# Designing an antibody against a DUF465 protein

A lysine on a helix of the target meets the starting antibody through a salt bridge, a hydrogen bond and side-chain packing. The target is a DUF465 domain-containing protein from unclassified Acidobacteriota, and the binder is an antibody Fv.

Target: MDRSLEELKQELIATNEEFSRLAKEHSEHKRRLEELYQHPHLSTANRVEEVNLKKRKLYLKDQMERILQKHKKEMVA

Starting design: VH: QVQLQQPGTELVNPGASLKMSCKTSGYTFAFYTMHWVKQTPGQGLEWIGAIDLEEDEISYSQKFKGKATLTTDTSSSTAYMQLSSLTSEDSAVYYCARDSAIGLAYWGQGTSVTVSS VL: QIVLTQSPSSLAVSVGEKVTLSCKSSQSLNKNGRALADLAWYQQKSGRSPKLLLHWASSRYSGVPDRFTGSGSGTDFTLTISSVKAEDLAVYYCQQSEDDPYTFGGGTKLEIK

Predicted structure:
Amino acid sequence: MDRSLEELKQELIATNEEFSRLAKEHSEHKRRLEELYQHPHLSTANRVEEVNLKKRKLYLKDQMERILQKHKKEMVA
Amino acid sequence: QVQLQQPGTELVNPGASLKMSCKTSGYTFAFYTMHWVKQTPGQGLEWIGAIDLEEDEISYSQKFKGKATLTTDTSSSTAYMQLSSLTSEDSAVYYCARDSAIGLAYWGQGTSVTVSS
Amino acid sequence: QIVLTQSPSSLAVSVGEKVTLSCKSSQSLNKNGRALADLAWYQQKSGRSPKLLLHWASSRYSGVPDRFTGSGSGTDFTLTISSVKAEDLAVYYCQQSEDDPYTFGGGTKLEIK
């Protein structure tokens, strides 16, 4: 287990408003995807929602990575 | 710029162990899963396993349990794979590749391992 | 584990021809009725590492020419190259990430003649 990554994430959730919003939204999209997978009746609306949730979740992870990289640079400096 | 750097060639004796590196840069090392893939002319691409530091999980293909051991050094952003009890059947190119939600988008250049007979 | 079977194992075509490569999975890659199949396609040129071409069966990775198209769902997938170029000489692999362990197909070697 890499405790320093989890510690860094918890620090940023507490201290960085943007990171906190991204992490919350990422978790919500993950939860919604899990709900969709538990109900496999795929209407057109549900298929579109699944695709949009996956794309948005990917975007959110990328934005969280950018903030993590910036924070790491500031810690070294 | 995501980069995965592997040594190009390793020559090793039968029965030895080899620990090969995958040094990364350009991303938060522990945020993503590192995968390892073996390639031979007869077997093509074979997934060896993955180490997921975010979820603290290590997975191995059944074929490689007991052969491969995956570790990391987060202070140097480096993933490692150790191969034990080498035989000529372990001669192959070994890749590290970083996971993403869209597949394995970033690959090292591969380490060509030759086990001398 | 999920077995991916690619066909043909090799083929030779002329520049400008259309090629269709097959990847068949032993299990559905749209488990639980998921909308997107967890199937990727890779191109590997001699002496190089694999390069991601397509993901989710049909979505092109950044920088991949539009002559590469993917289709399929469930267990049957195809990669189509609409007008083959000389630089497309490579081995093409499909790969599933639906279940651990991840697995690859045996590859299709495309030669240009």

Every structure and binding outcome described here is computed, not measured. Antibody residues carry H: (heavy) or L: (light), target residues have no prefix, and numbering is sequential along each chain.

Initially, H:Thr28, H:Phe31 and H:Tyr32 lie along the helix around that lysine, Lys61, while H:Glu54 pairs with its charge. Each mutant is made from and compared with the baseline, the best design so far, and only improvements carry forward.

## H:Y27N

Can asparagine replace this CDR-H1 tyrosine?

The mutant is predicted to bind worse. H:Tyr27 only grazes Glu65 and Gln69, yet with asparagine the antibody has no reliable pose. The ring may help shape the loop.

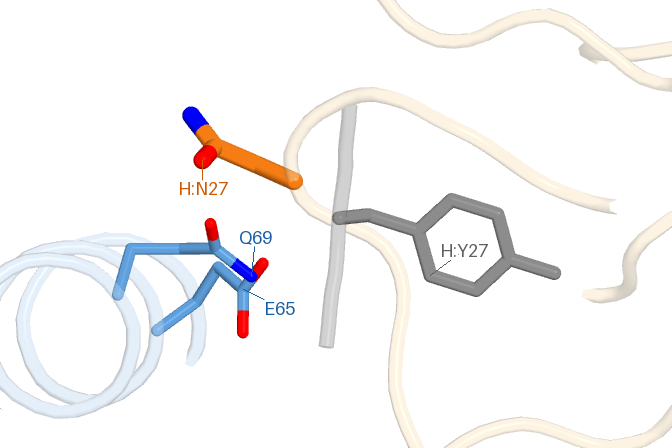
H:Y27N near Glu65 and Gln69, overlaid on the earlier pose, with the old side chain gray, the new one orange and target residues blue. Throughout, dashed lines are the polar contacts of just the one model drawn; the text counts only contacts that most of the models share.

## H:E54K

What does reversing a charge in CDR-H2 do?

It is predicted to diminish binding greatly. H:Glu54 forms salt bridges with Lys9 and Lys61, which would probably repel an incoming lysine. The mutant's placement is uncertain.

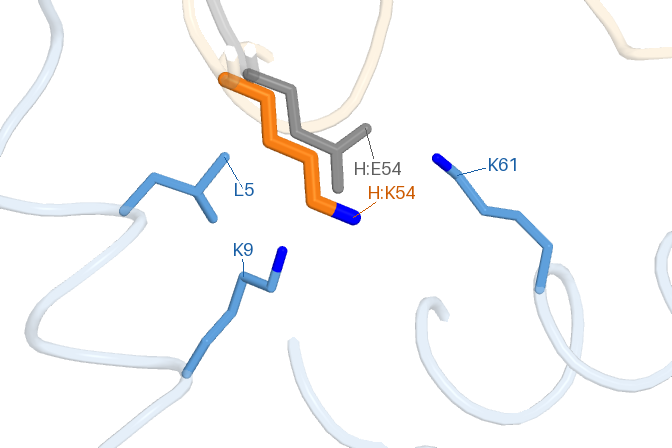
H:E54K with Leu5, Lys9 and Lys61, overlaid on the earlier pose.

## H:T28K

How does lysine fare in place of this CDR-H1 threonine?

It scores below the baseline. H:Thr28 rests against Leu5 and hydrogen-bonds to Glu65 and Gln69. No dependable pose emerges with lysine, whose long side chain probably cannot reproduce those close bonds.

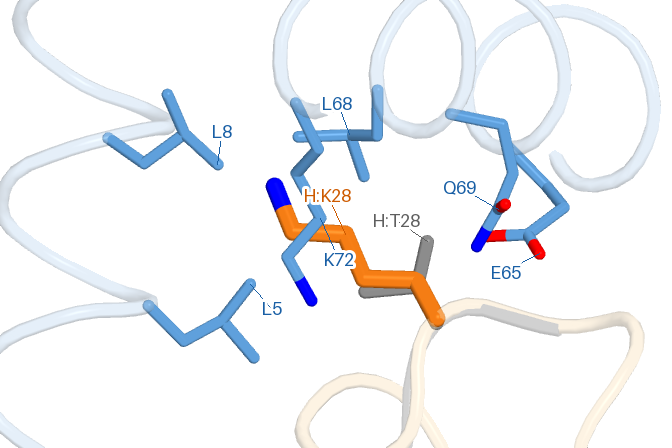
H:T28K near Leu5, Glu65, Leu68 and Gln69, overlaid on the earlier pose.

## L:N32G

What if this CDR-L1 asparagine becomes glycine?

The change is predicted to boost binding and joins the baseline. L:Asn32 has no lasting target contact, whereas glycine brushes Val48 and Asn52. Elsewhere, H:Tyr32 gains packing against Leu58, and H:Glu54 a hydrogen bond to His26. Glycine's small size and flexibility may let the antibody settle differently.

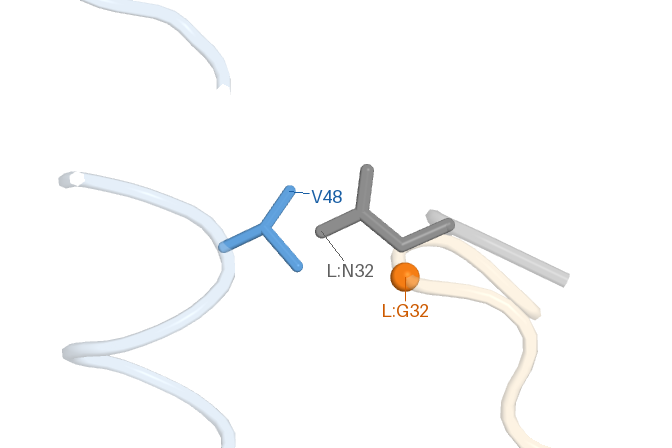
L:N32G near Val48, with the old binder overlaid on the new pose.

## L:S59D

Does a negative charge suit this CDR-L2 position?

The mutant scores below the baseline, so serine stays. Neither residue contacts the target consistently, and although H:Tyr32 gains packing against Lys61, the contacts do not explain the decline.

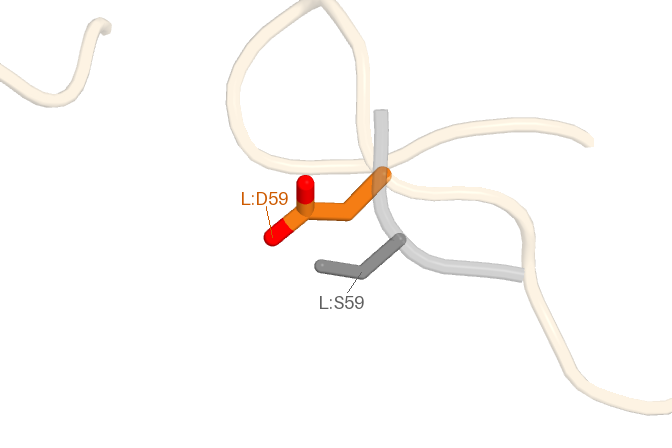
L:S59D, with no target residue close enough to draw.

## H:E54F

Could an aromatic ring stand in for this CDR-H2 glutamate?

Phenylalanine is predicted to destabilize the complex severely. In the current baseline, H:Glu54 hydrogen-bonds to His26 and forms salt bridges with Lys57 and Lys61. The mutant cannot be placed reliably. Together with the lysine result, this suggests that the negative charge matters.

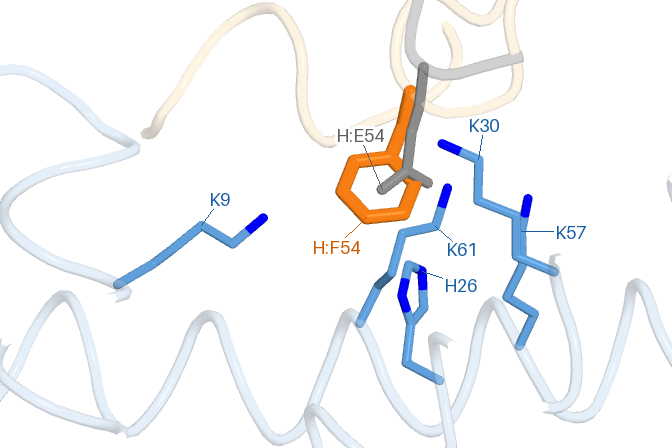
H:E54F near His26, Lys57 and Lys61, overlaid on the earlier pose.

## H:F31L

How does leucine compare with this CDR-H1 phenylalanine?

It scores far below the baseline. H:Phe31 nestles among Leu5, Met64, Glu65 and Leu68, while its backbone hydrogen-bonds to Lys61. Leucine leaves the pose unresolved, so hydrophobicity alone seems insufficient without the broad, flat ring.

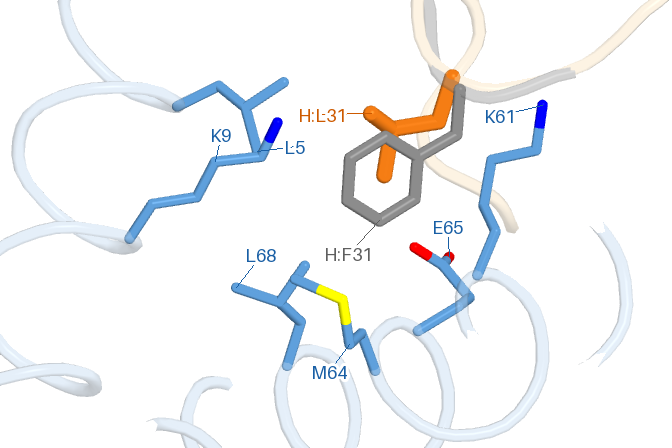
H:F31L among Leu5, Lys61, Met64, Glu65 and Leu68.

## H:F31H

What about histidine's ring at the same position?

This mutant is predicted to bind far worse. No trustworthy pose replaces the packing of H:Phe31. Histidine is smaller and more polar, probably a poor match for Leu5, Met64 and Leu68.

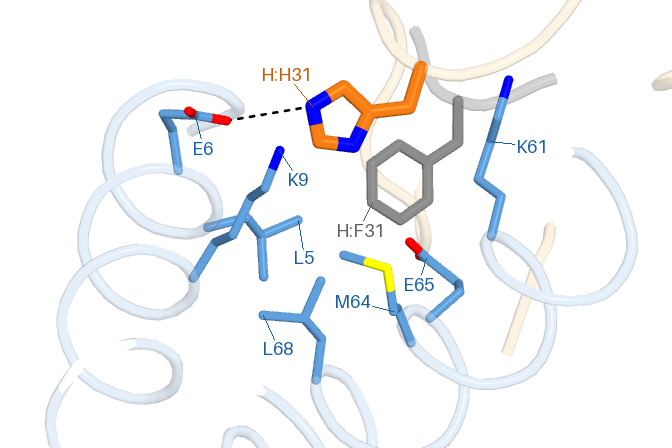
H:F31H among Leu5, Lys61, Met64, Glu65 and Leu68.

## H:Y32W

What follows from enlarging the neighboring CDR-H1 ring?

Tryptophan is predicted to stabilize the complex and is kept. H:Tyr32 lies against Leu58 and Glu65 and hydrogen-bonds to Asp62 and the backbone of Lys61. H:Trp32 instead packs against Lys61 and Glu65 and hydrogen-bonds to the latter. Its indole may suit these residues by covering their carbon chains while offering an NH donor.

The pose also shifts: H:Thr28 moves from Leu5 to Leu68, H:Ala30 meets Leu5, H:Glu54 trades its His26 bond for a salt bridge with Lys9, and H:Glu55 loses its bridge to Lys57.

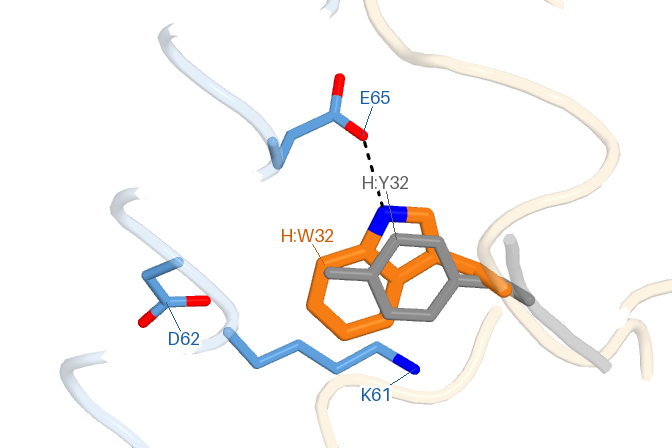
H:Y32W with Lys61, Asp62 and Glu65, the old binder overlaid on the new pose.

## H:W32G

What happens when glycine replaces that tryptophan?

The mutant scores far below the baseline. Glycine has no side chain to supply the packing against Lys61 and Glu65 or the indole's hydrogen bond, which may be why no convincing pose appears.

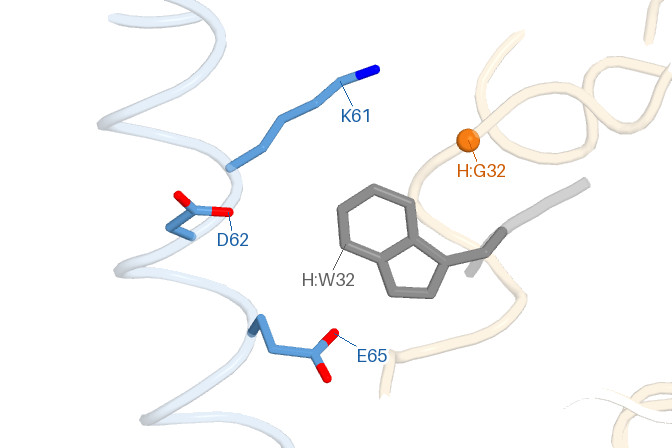
H:W32G beside Lys61, Asp62 and Glu65.

## H:L104M

Does exchanging leucine for methionine in CDR-H3 matter?

The mutant is predicted to bind better and becomes the baseline. Neither residue touches the target steadily, so the contacts leave the gain unexplained.

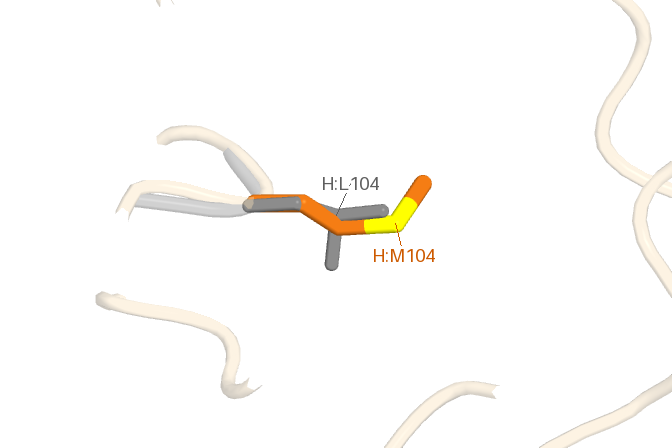
H:L104M, with no target residue near enough to show.

## L:Y102H

How does histidine do in place of this CDR-L3 tyrosine?

It scores above the baseline and carries forward. Both side chains lack persistent target contacts, so the effect may be indirect, perhaps through loop positioning.

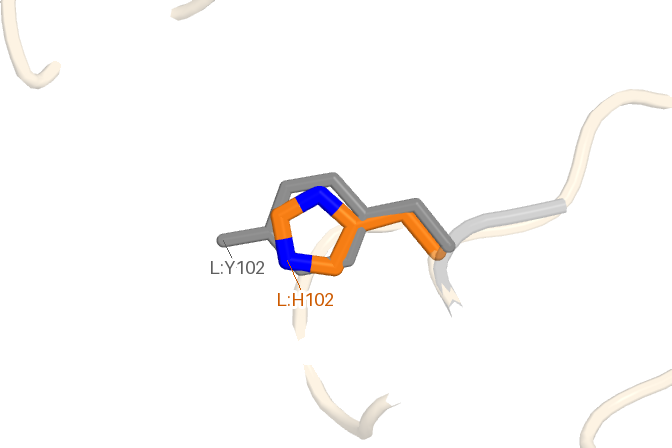
L:Y102H, with no target residue within drawing range.

## H:F31G

In this updated background, can glycine replace the CDR-H1 phenylalanine?

The change is predicted to diminish binding sharply. H:Phe31 now presses against Leu5, Lys61, Met64, Glu65 and Leu68, and without it the pose is uncertain. Like leucine and histidine, glycine points to a need for a large nonpolar ring.

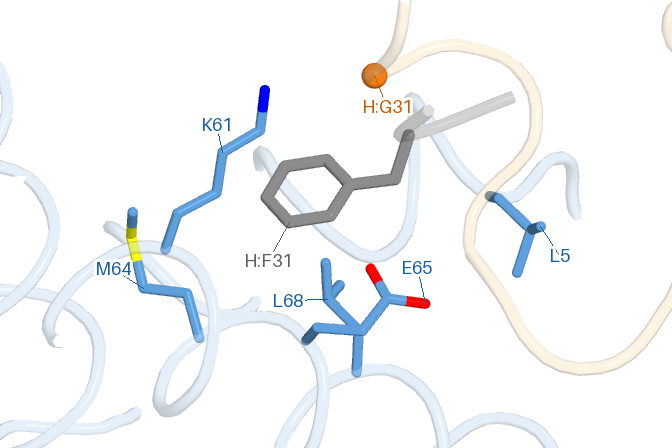
H:F31G among Leu5, Lys61, Met64, Glu65 and Leu68.

## H:W32Y

What if the CDR-H1 tryptophan returns to tyrosine?

The reversal is predicted to destabilize the complex greatly, so tryptophan remains. Tyrosine still rests on Glu65 but lacks the hydrogen bond to it and the packing against Lys61. H:Thr28 also loses Leu68. The loss exceeds the earlier gain, suggesting that this background depends more on tryptophan.

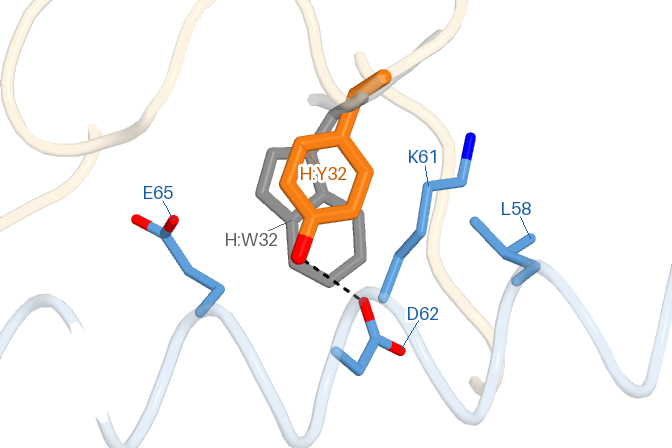
H:W32Y with Leu58, Lys61, Asp62 and Glu65, the old binder overlaid on the new pose.

## H:D52N and H:A101G

What comes of neutralizing a CDR-H2 aspartate while trimming a CDR-H3 alanine to glycine?

Together the changes are predicted to boost binding, and both are kept. Neither H:Asp52 nor H:Asn52 holds a target contact, and H:Gly101 skims Leu58 just as alanine does. The contacts offer no explanation, and neither change can be credited alone.

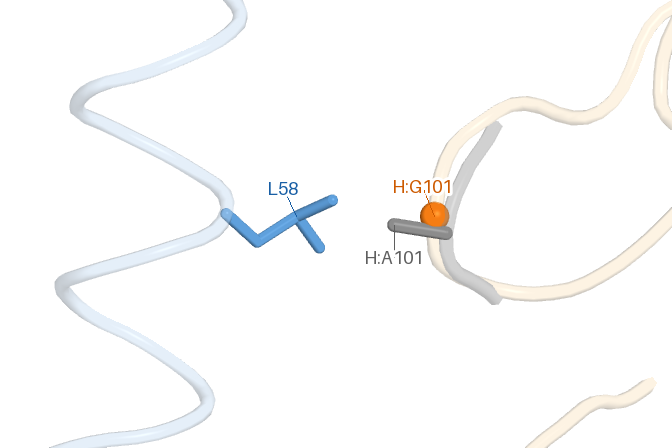
H:A101G beside Leu58.

## What does this target want from a binder?

The best design combines H:Y32W, H:D52N, H:A101G, H:L104M, L:N32G and L:Y102H. It is predicted to bind far better than the starting design, with a confidently modelled interface.

Final design: VH: QVQLQQPGTELVNPGASLKMSCKTSGYTFAFWTMHWVKQTPGQGLEWIGAINLEEDEISYSQKFKGKATLTTDTSSSTAYMQLSSLTSEDSAVYYCARDSGIGMAYWGQGTSVTVSS VL: QIVLTQSPSSLAVSVGEKVTLSCKSSQSLNKGGRALADLAWYQQKSGRSPKLLLHWASSRYSGVPDRFTGSGSGTDFTLTISSVKAEDLAVYYCQQSEDDPHTFGGGTKLEIK

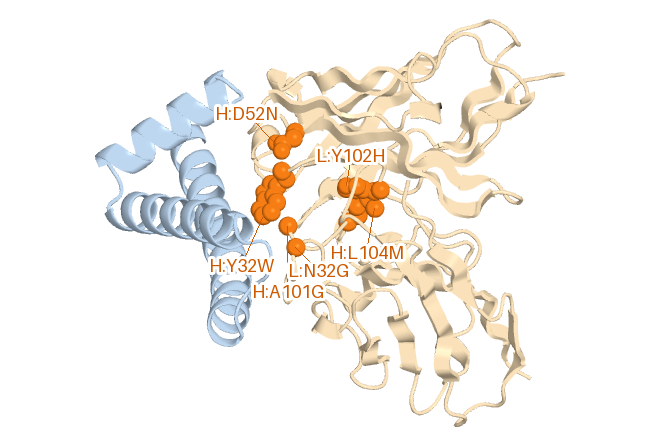
The final complex, with the target pale blue, the binder pale orange and side chains that differ from the start as orange spheres.

The predictions favor an aromatic pair against the helix running from Lys61 to Gln69. H:Phe31 supplies a nonpolar ring for Leu5, Met64 and Leu68, while H:Trp32 covers Lys61 and hydrogen-bonds to Glu65. Around this pair, they favor the short, polar H:Thr28 for Glu65 and Gln69, and the acidic H:Glu54 for Lys9 and Lys61.

Other modelled contacts, untested by substitution, broaden the interface. H:Glu55 pairs with Lys30, H:Ile102 meets Leu58, and L:Gly33 through L:Leu36, with L:Trp56, engage Tyr37 and the stretch from Arg47 to Lys55. Positions with little direct contact can also shift predicted binding either way.

The changes the predictions disfavor most are shrinking either member of the aromatic pair and replacing H:Glu54 with a positive or nonpolar side chain. H:Y27N, H:T28K and L:S59D are also best avoided.